# Substitutions in an antibody Fv against a Fusarium stress responsive A B barrel domain

The target is a stress responsive A B barrel domain from Fusarium.

Target sequence (residues cited without a prefix): MSQPIYRVTLFKIPREEDQQKVLDIYNSMPPRVLKGRRPYVRLVTVGKPKPDQRAQGFTVAAVSRFDTPDDMAFYDNECPCHAELKTFAKSVHEGMVMVYFDNELLSI

Starting Fv (heavy chain H: and light chain L:, each numbered sequentially): VH: EVQLQQSGPELVKPGASVKISCKASGYIFTYYAMNWVKQSHGKNLEWIGLIIPYNDKIRYNQKFKGKATLTVDKSSRTAYMELLSLTSEDSAVYYCARSFLLLMLFNVWGAGTTVTVSS VL: DIQMTQTTSSLSASLGDRVTISCRASQDIRNRLHWYQQKPDGTVNLLIFYAKNLQSGVPSRFSGSGSGTDYSLTISNLEQEDIATYFCQQGLIEPVTFGGGTKLEIK

The two are predicted to dock like this:
Amino acid sequence: MSQPIYRVTLFKIPREEDQQKVLDIYNSMPPRVLKGRRPYVRLVTVGKPKPDQRAQGFTVAAVSRFDTPDDMAFYDNECPCHAELKTFAKSVHEGMVMVYFDNELLSI
Amino acid sequence: EVQLQQSGPELVKPGASVKISCKASGYIFTYYAMNWVKQSHGKNLEWIGLIIPYNDKIRYNQKFKGKATLTVDKSSRTAYMELLSLTSEDSAVYYCARSFLLLMLFNVWGAGTTVTVSS
Amino acid sequence: DIQMTQTTSSLSASLGDRVTISCRASQDIRNRLHWYQQKPDGTVNLLIFYAKNLQSGVPSRFSGSGSGTDYSLTISNLEQEDIATYFCQQGLIEPVTFGGGTKLEIK
């Protein structure tokens, strides 16, 4: 079985109402991001980073999980919910970071 | 290719009703909202309202409440608008237009349906 | 309701010209401003979304600018196919509203 992929997305969005709009778009996803009855993306969490100088100006954070690389590709290339997010975020962010990775945390 | 195919022109008498259609293809019908826009005299565009096929939720421009009724048939991927109690003021071209659920921008338009109200 | 004003209803220009079409909102719309092209046959296409973002497939000679209440669409190197009416639309507050349109003709 393939390992799930974890993905962290951070945005620098200056206006608080725009930050909230991005959160609203993310919160609209869970009932809609399905292939049949199976979700192709799981939103682990979304939120606004707390004030901290190490936050480097990022104001929205999302953590998502994909069961397979094909599910992440579908989210990136074919998902209408993600297309909506990208359309809005492109208009309001001043920077973004996205990383994705396998979970390397050992169960002991 | 995303397409919205609208029904043909309508010639109707004052006081009658008309129902026009907009058939969607090339995208997942339930993931977007369907909007209707009126264009009077080839110039003025007015948003009539939208319907969300996923849950049948409808939002109207207050000006068109009581004039327009929006419905969908998910199995045929078709949106409908019924115009009631027609007057000459209702003579226009009516467009269907697709938007995202939370963003009010119209990224795909139908070709328009001309409605002519004459005695 | 937010009023959208395009003061120039008709505009005539030559091939190769640079033209600018203005749109003003009655209040700050925070870049929720979209531009549409309506061809003479009635076909409507989205050109620009959120003031300055070019829709996929739209030629790079189209650009958008502005903020707050004042927005512009610029067409550089005008071509015959650009004969159309151009509409702005605000997407901040329902009912969404359109400008009155600017008809562009090639002289």

All structures and outcomes here come from computation, not from measurement.

## CDR-H3 and the light-chain loops

With H:F100G, the binder is expected to bind far less tightly. In the starting design, this CDR-H3 phenylalanine lies against the helical target residues A83, E84 and T87. Glycine removes the ring and probably loosens the loop, and no reliable binding pose emerges. The starting design remains the current lead, the parent of each mutant until one surpasses it.

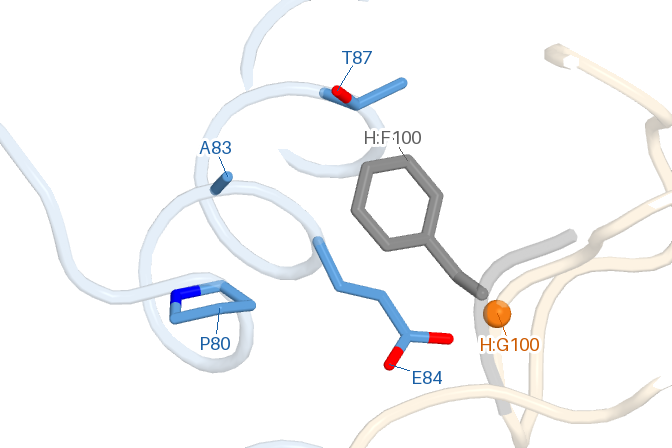
H:F100G beside A83, E84 and T87, with the old side chain in gray, the new residue in orange and target residues in blue. These views use one predicted model apiece and draw its polar contacts as dashes; only those that persist from model to model count as bonds in the text.

Assuming the binder acquires H:L103F, the complex is predicted to be much less stable. The leucine touches E84, T87 and F88, and its backbone hydrogen-bonds to E84. The mutant cannot be placed with confidence, perhaps because the ring is too bulky for this site.

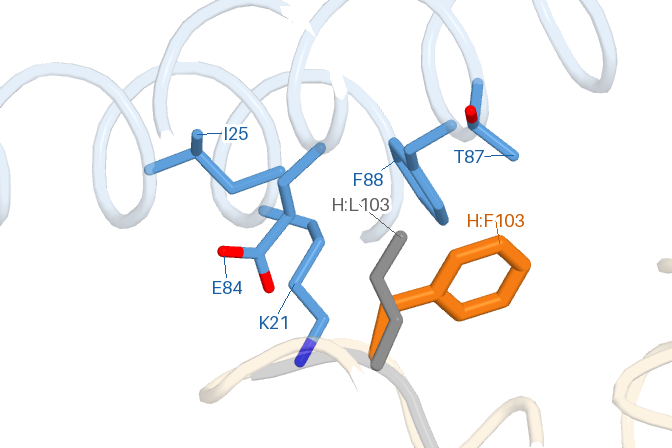
H:L103F with target residues E84, T87 and F88.

For binding to the target, L:I93T is computed to be roughly neutral. Neither isoleucine nor the more polar threonine makes a lasting target contact from this CDR-L3 position, and the substitution is not kept.

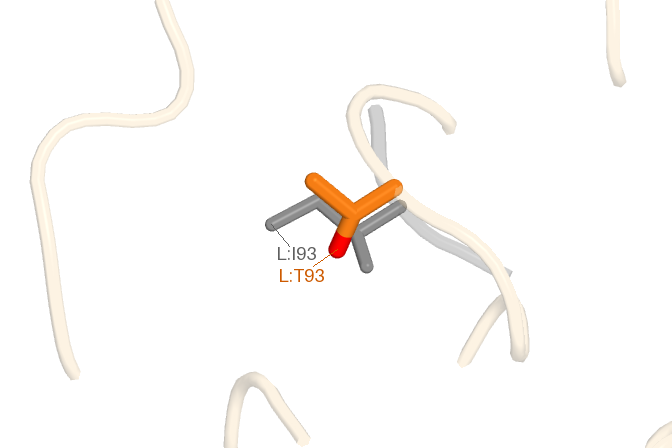
L:I93T, with no target residue near enough to draw.

The predicted affinity of the L:R32K mutant comes out behind that of the current lead. The CDR-L1 arginine forms a salt bridge with D18 and rests against F88. Lysine preserves the charge and the bridge but loses F88, so a positive charge alone seems insufficient here.

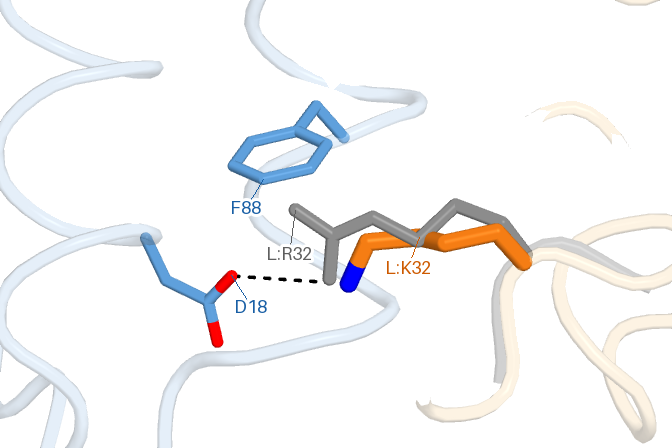
L:R32K with target residues D18 and F88.

If L:Y50F is tested, it is expected to come out about level with the current lead. The CDR-L2 tyrosine contacts F88 and S91; phenylalanine does the same and also reaches T87. The hydroxyl appears dispensable, but with nothing gained, tyrosine stays.

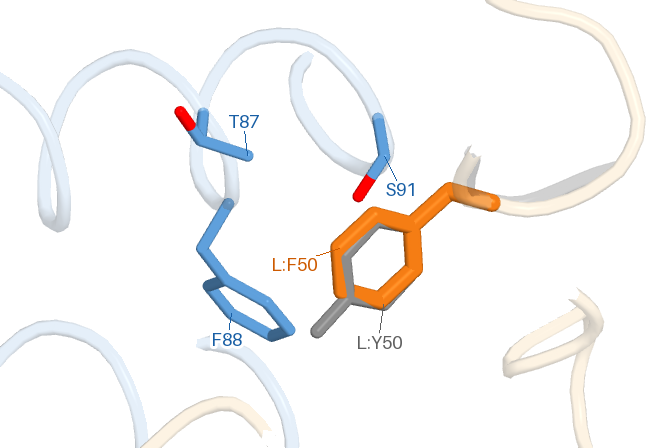
L:Y50F beside target residues T87, F88 and S91.

With H:L105A, the modelled binding is far weaker. This CDR-H3 leucine only grazes T87, yet shortening it leaves no dependable pose. Direct contacts do not explain the loss; the side chain may instead support the shape of the loop.

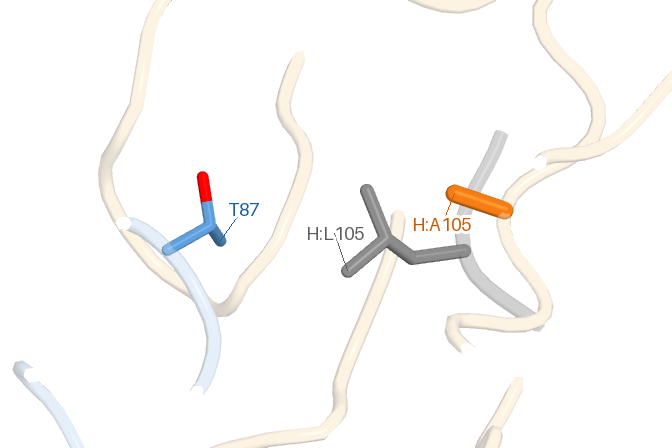
H:L105A near target residue T87.

Assuming the binder acquires H:F100L, the computed complex is much less stable. Leucine is still hydrophobic, but like glycine it yields no trustworthy pose. The surface formed by A83, E84 and T87 seems to need the broad, flat face of the ring.

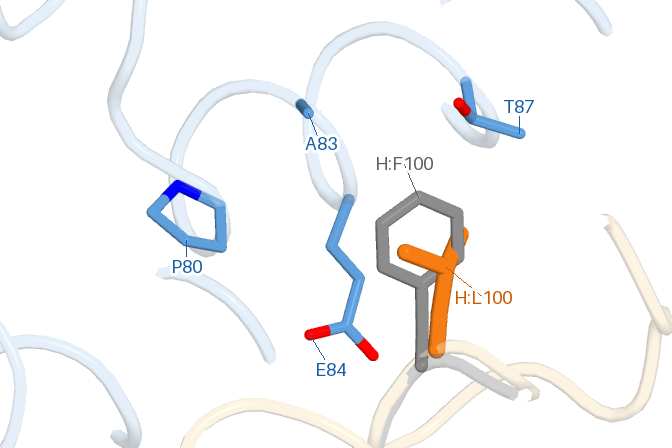
H:F100L with target residues A83, E84 and T87.

For predicted binding, L:Y50I is detrimental. Isoleucine still meets F88 and S91, and L:N53 gains a contact with S91, but the backbone hydrogen bond from H:L101 to E84 disappears. Since phenylalanine is tolerated, an aromatic ring may seat the Fv better than a branched side chain does.

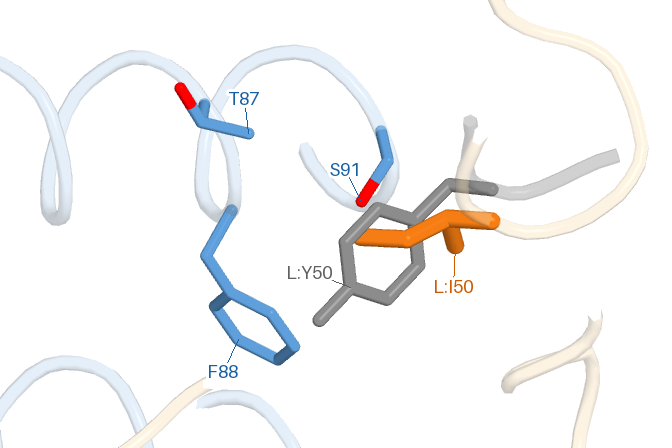
L:Y50I beside target residues T87, F88 and S91.

## The middle of CDR-H3

Set against the current lead, the computed affinity of H:L102K falls far behind. The leucine lies against E84 while its backbone hydrogen-bonds to K21 and E84. Lysine could in principle pair with E84, but no convincing pose results. Repulsion from K21 or the cost of burying a charge may be responsible.

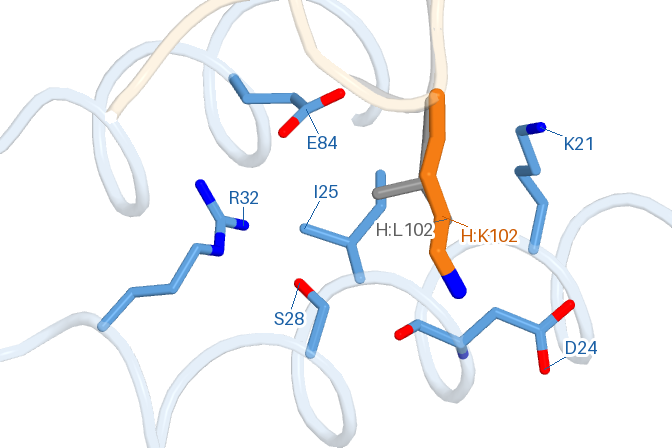
H:L102K laid onto the earlier design's pose, with target residues K21, D24, I25 and E84.

If H:L101P is tested, it is predicted to come out ahead of the current lead. Leucine contacts target R32 and bonds to E84 through its backbone, whereas proline, which has no amide hydrogen, only brushes both. Elsewhere, H:Y31 gains a backbone hydrogen bond to target R32, and L:R30 meets R15. Proline may hold the loop in a favorable shape. This mutant becomes the current lead.

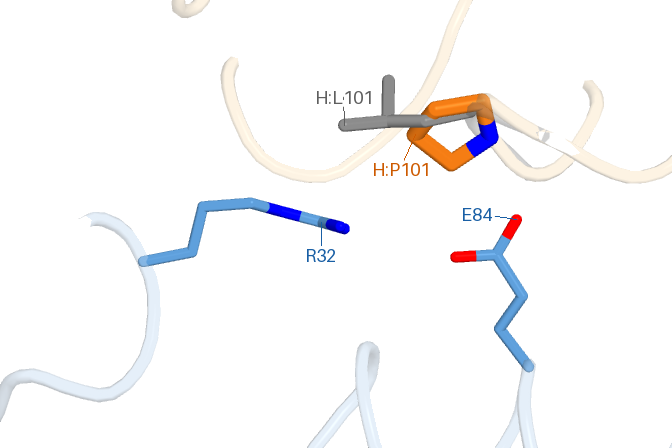
H:L101P with target residues R32 and E84.

With H:L102W, the binder is expected to bind less tightly. Tryptophan retains the backbone bonds to K21 and E84 and the lead's contacts with I25 and E84, and it also reaches D24. However, L:Y50 loses F88, suggesting that the extra bulk shifts the Fv.

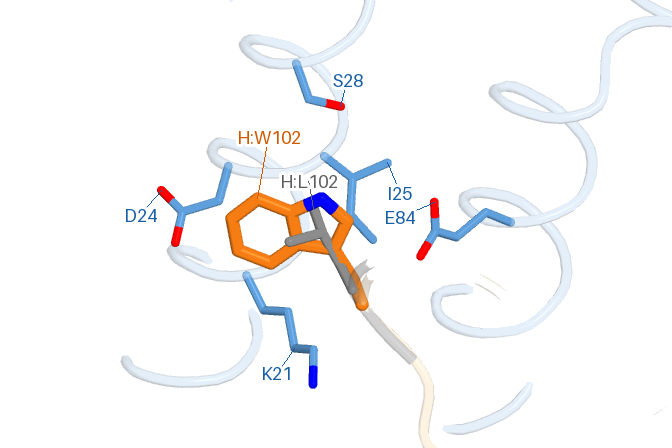
H:L102W among target residues K21, D24, I25 and E84.

## CDR-L1 and CDR-H1

Assuming the binder acquires L:R32H, the complex is predicted to be more stable. The shorter, largely uncharged histidine only skims D18 and F88, where arginine has a salt bridge and close packing, respectively. H:Y31 also loses its packing against target R32, and L:R30 its salt bridge with E17. These losses do not explain the gain, though the poorer lysine mutant hints that a compact ring suits the site better than a long cation. The current lead is now H:L101P/L:R32H.

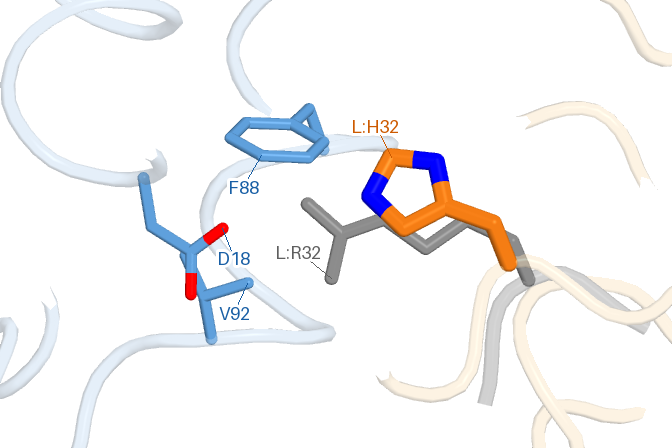
L:R32H with target residues D18, F88 and V92.

For modelled binding, H:Y32M is about neutral. The CDR-H1 tyrosine rests on P80, which methionine scarcely reaches. New contacts may compensate, as H:I28 meets P80 and the H:L103 backbone bonds to E84. Tyrosine is retained.

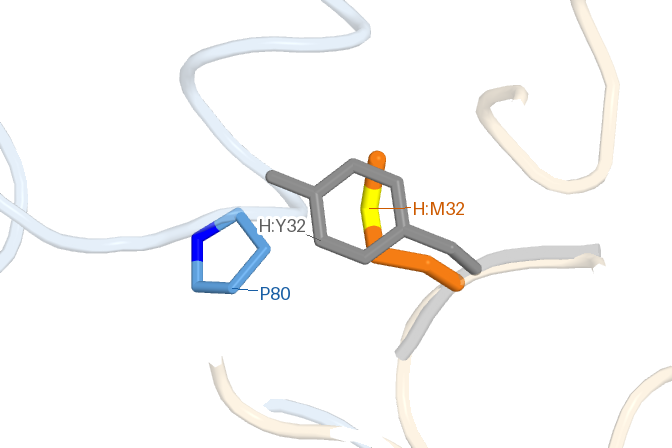
H:Y32M beside target residue P80.

The predicted affinity of H:Y31D comes out roughly even with the current lead, which is unchanged. Aspartate keeps the tyrosine's contact with P80 but gives up its hydrogen bonds with target R32. Those bonds apparently contribute little.

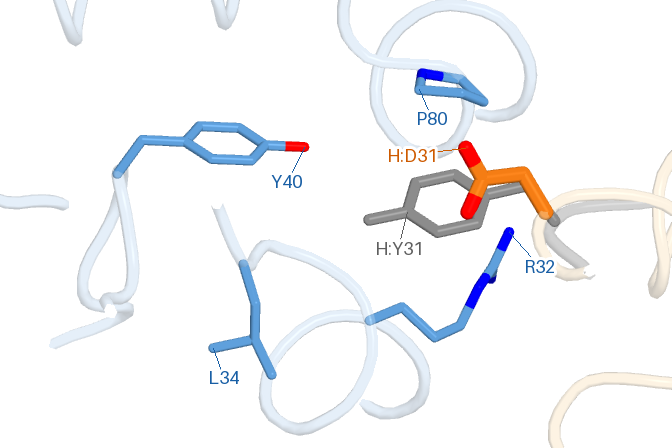
H:Y31D with target residues R32, L34, Y40 and P80.

## Along the target helix from P80 to S91

If H:L103F is tested again, now on H:L101P/L:R32H, it is expected to fall far behind the current lead. This time a pose emerges, with the ring against E84, T87 and F88, like leucine, and a backbone bond to E84. H:Y31 and H:Y54 gain P30, and H:L102 gains D24. However, target R32 loses its bond to the H:Y31 backbone and its contact with H:Y54, while L:Y50 loses F88. The larger residue seems to fit only by displacing the surrounding interface.

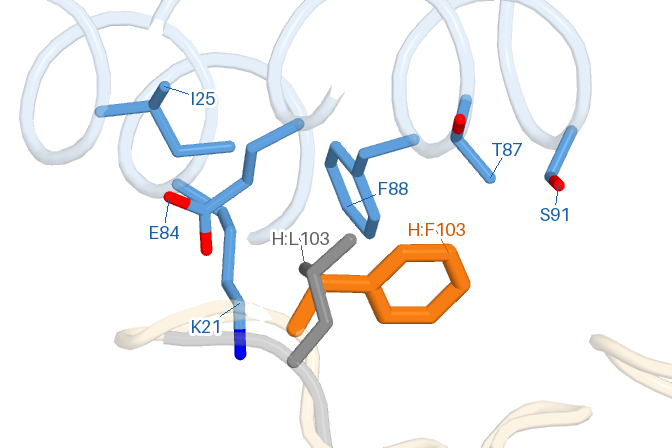
H:L103F among target residues K21, I25, E84, T87 and F88.

With L:N53Y, the binder is expected to bind about as tightly as before. The CDR-L2 asparagine hardly reaches K90 and S91, whereas tyrosine lies against both and hydrogen-bonds to the K90 backbone. L:F49 also gains K90, and H:Y31 packs against target R32. The cost of stripping water from this polar edge may cancel the benefit, and the substitution is not kept.

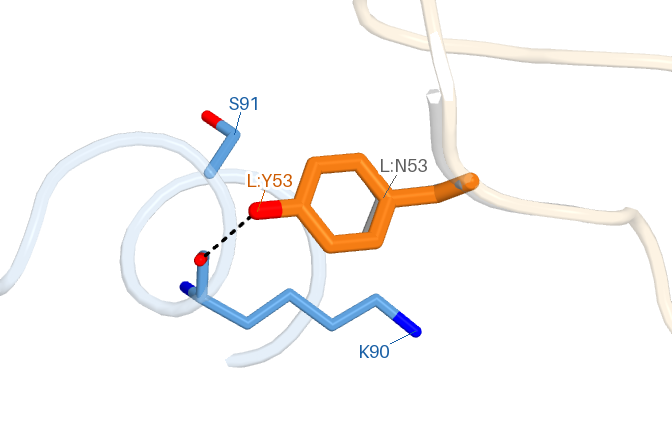
L:N53Y beside target residues K90 and S91.

Assuming the binder acquires H:Y31G, the modelled complex is more stable. Tyrosine's hydrogen bonds with target R32 and packing against P80 dwindle to glancing contacts. Meanwhile, H:I28 settles on P80 and the H:L103 backbone bonds to E84. The neutral H:Y32M makes the same gains, so they are unlikely to be the whole explanation; glycine may let the loop adjust while keeping H:Y32 on P80. The substitution is carried forward.

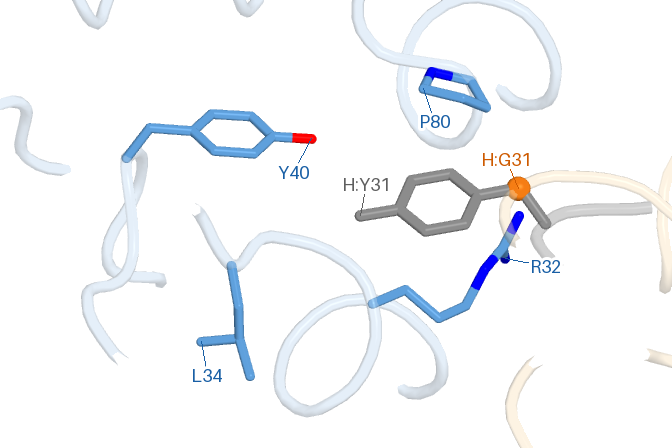
H:Y31G with target residues R32, L34, Y40 and P80.

## The whole interface

The best design overall is H:Y31G/H:L101P/L:R32H. It is predicted to bind far better than the starting Fv, with a confidently modelled interface.

Final sequence: VH: EVQLQQSGPELVKPGASVKISCKASGYIFTGYAMNWVKQSHGKNLEWIGLIIPYNDKIRYNQKFKGKATLTVDKSSRTAYMELLSLTSEDSAVYYCARSFPLLMLFNVWGAGTTVTVSS VL: DIQMTQTTSSLSASLGDRVTISCRASQDIRNHLHWYQQKPDGTVNLLIFYAKNLQSGVPSRFSGSGSGTDYSLTISNLEQEDIATYFCQQGLIEPVTFGGGTKLEIK

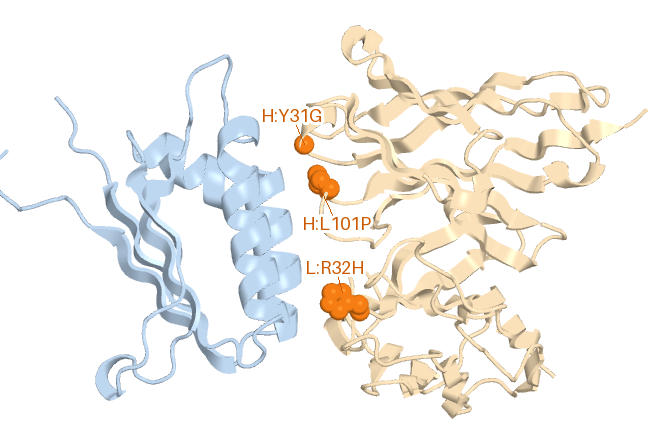
The final complex, with the target in pale blue, the binder in pale orange and the substituted side chains as orange spheres.

The predictions favor a binder that lays a hydrophobic CDR-H3 against target A83, E84, T87 and F88. They prefer an aromatic ring at H:F100 and leucine-sized side chains at H:L102 and H:L103, whose backbones bond to E84 and, for H:L102, to K21. H:P101 and H:L105 probably shape this loop.

Around that core, they favor tyrosine or phenylalanine at L:50 against F88 and S91, histidine over arginine or lysine at L:32, and glycine at H:31, with H:I28 and H:Y32 covering P80.

The changes predicted to hurt are shrinking H:F100 or H:L105, enlarging H:L102 or H:L103, placing a positive charge at H:102, and removing the ring at L:50. Extra contacts at the edge do not by themselves improve predicted binding.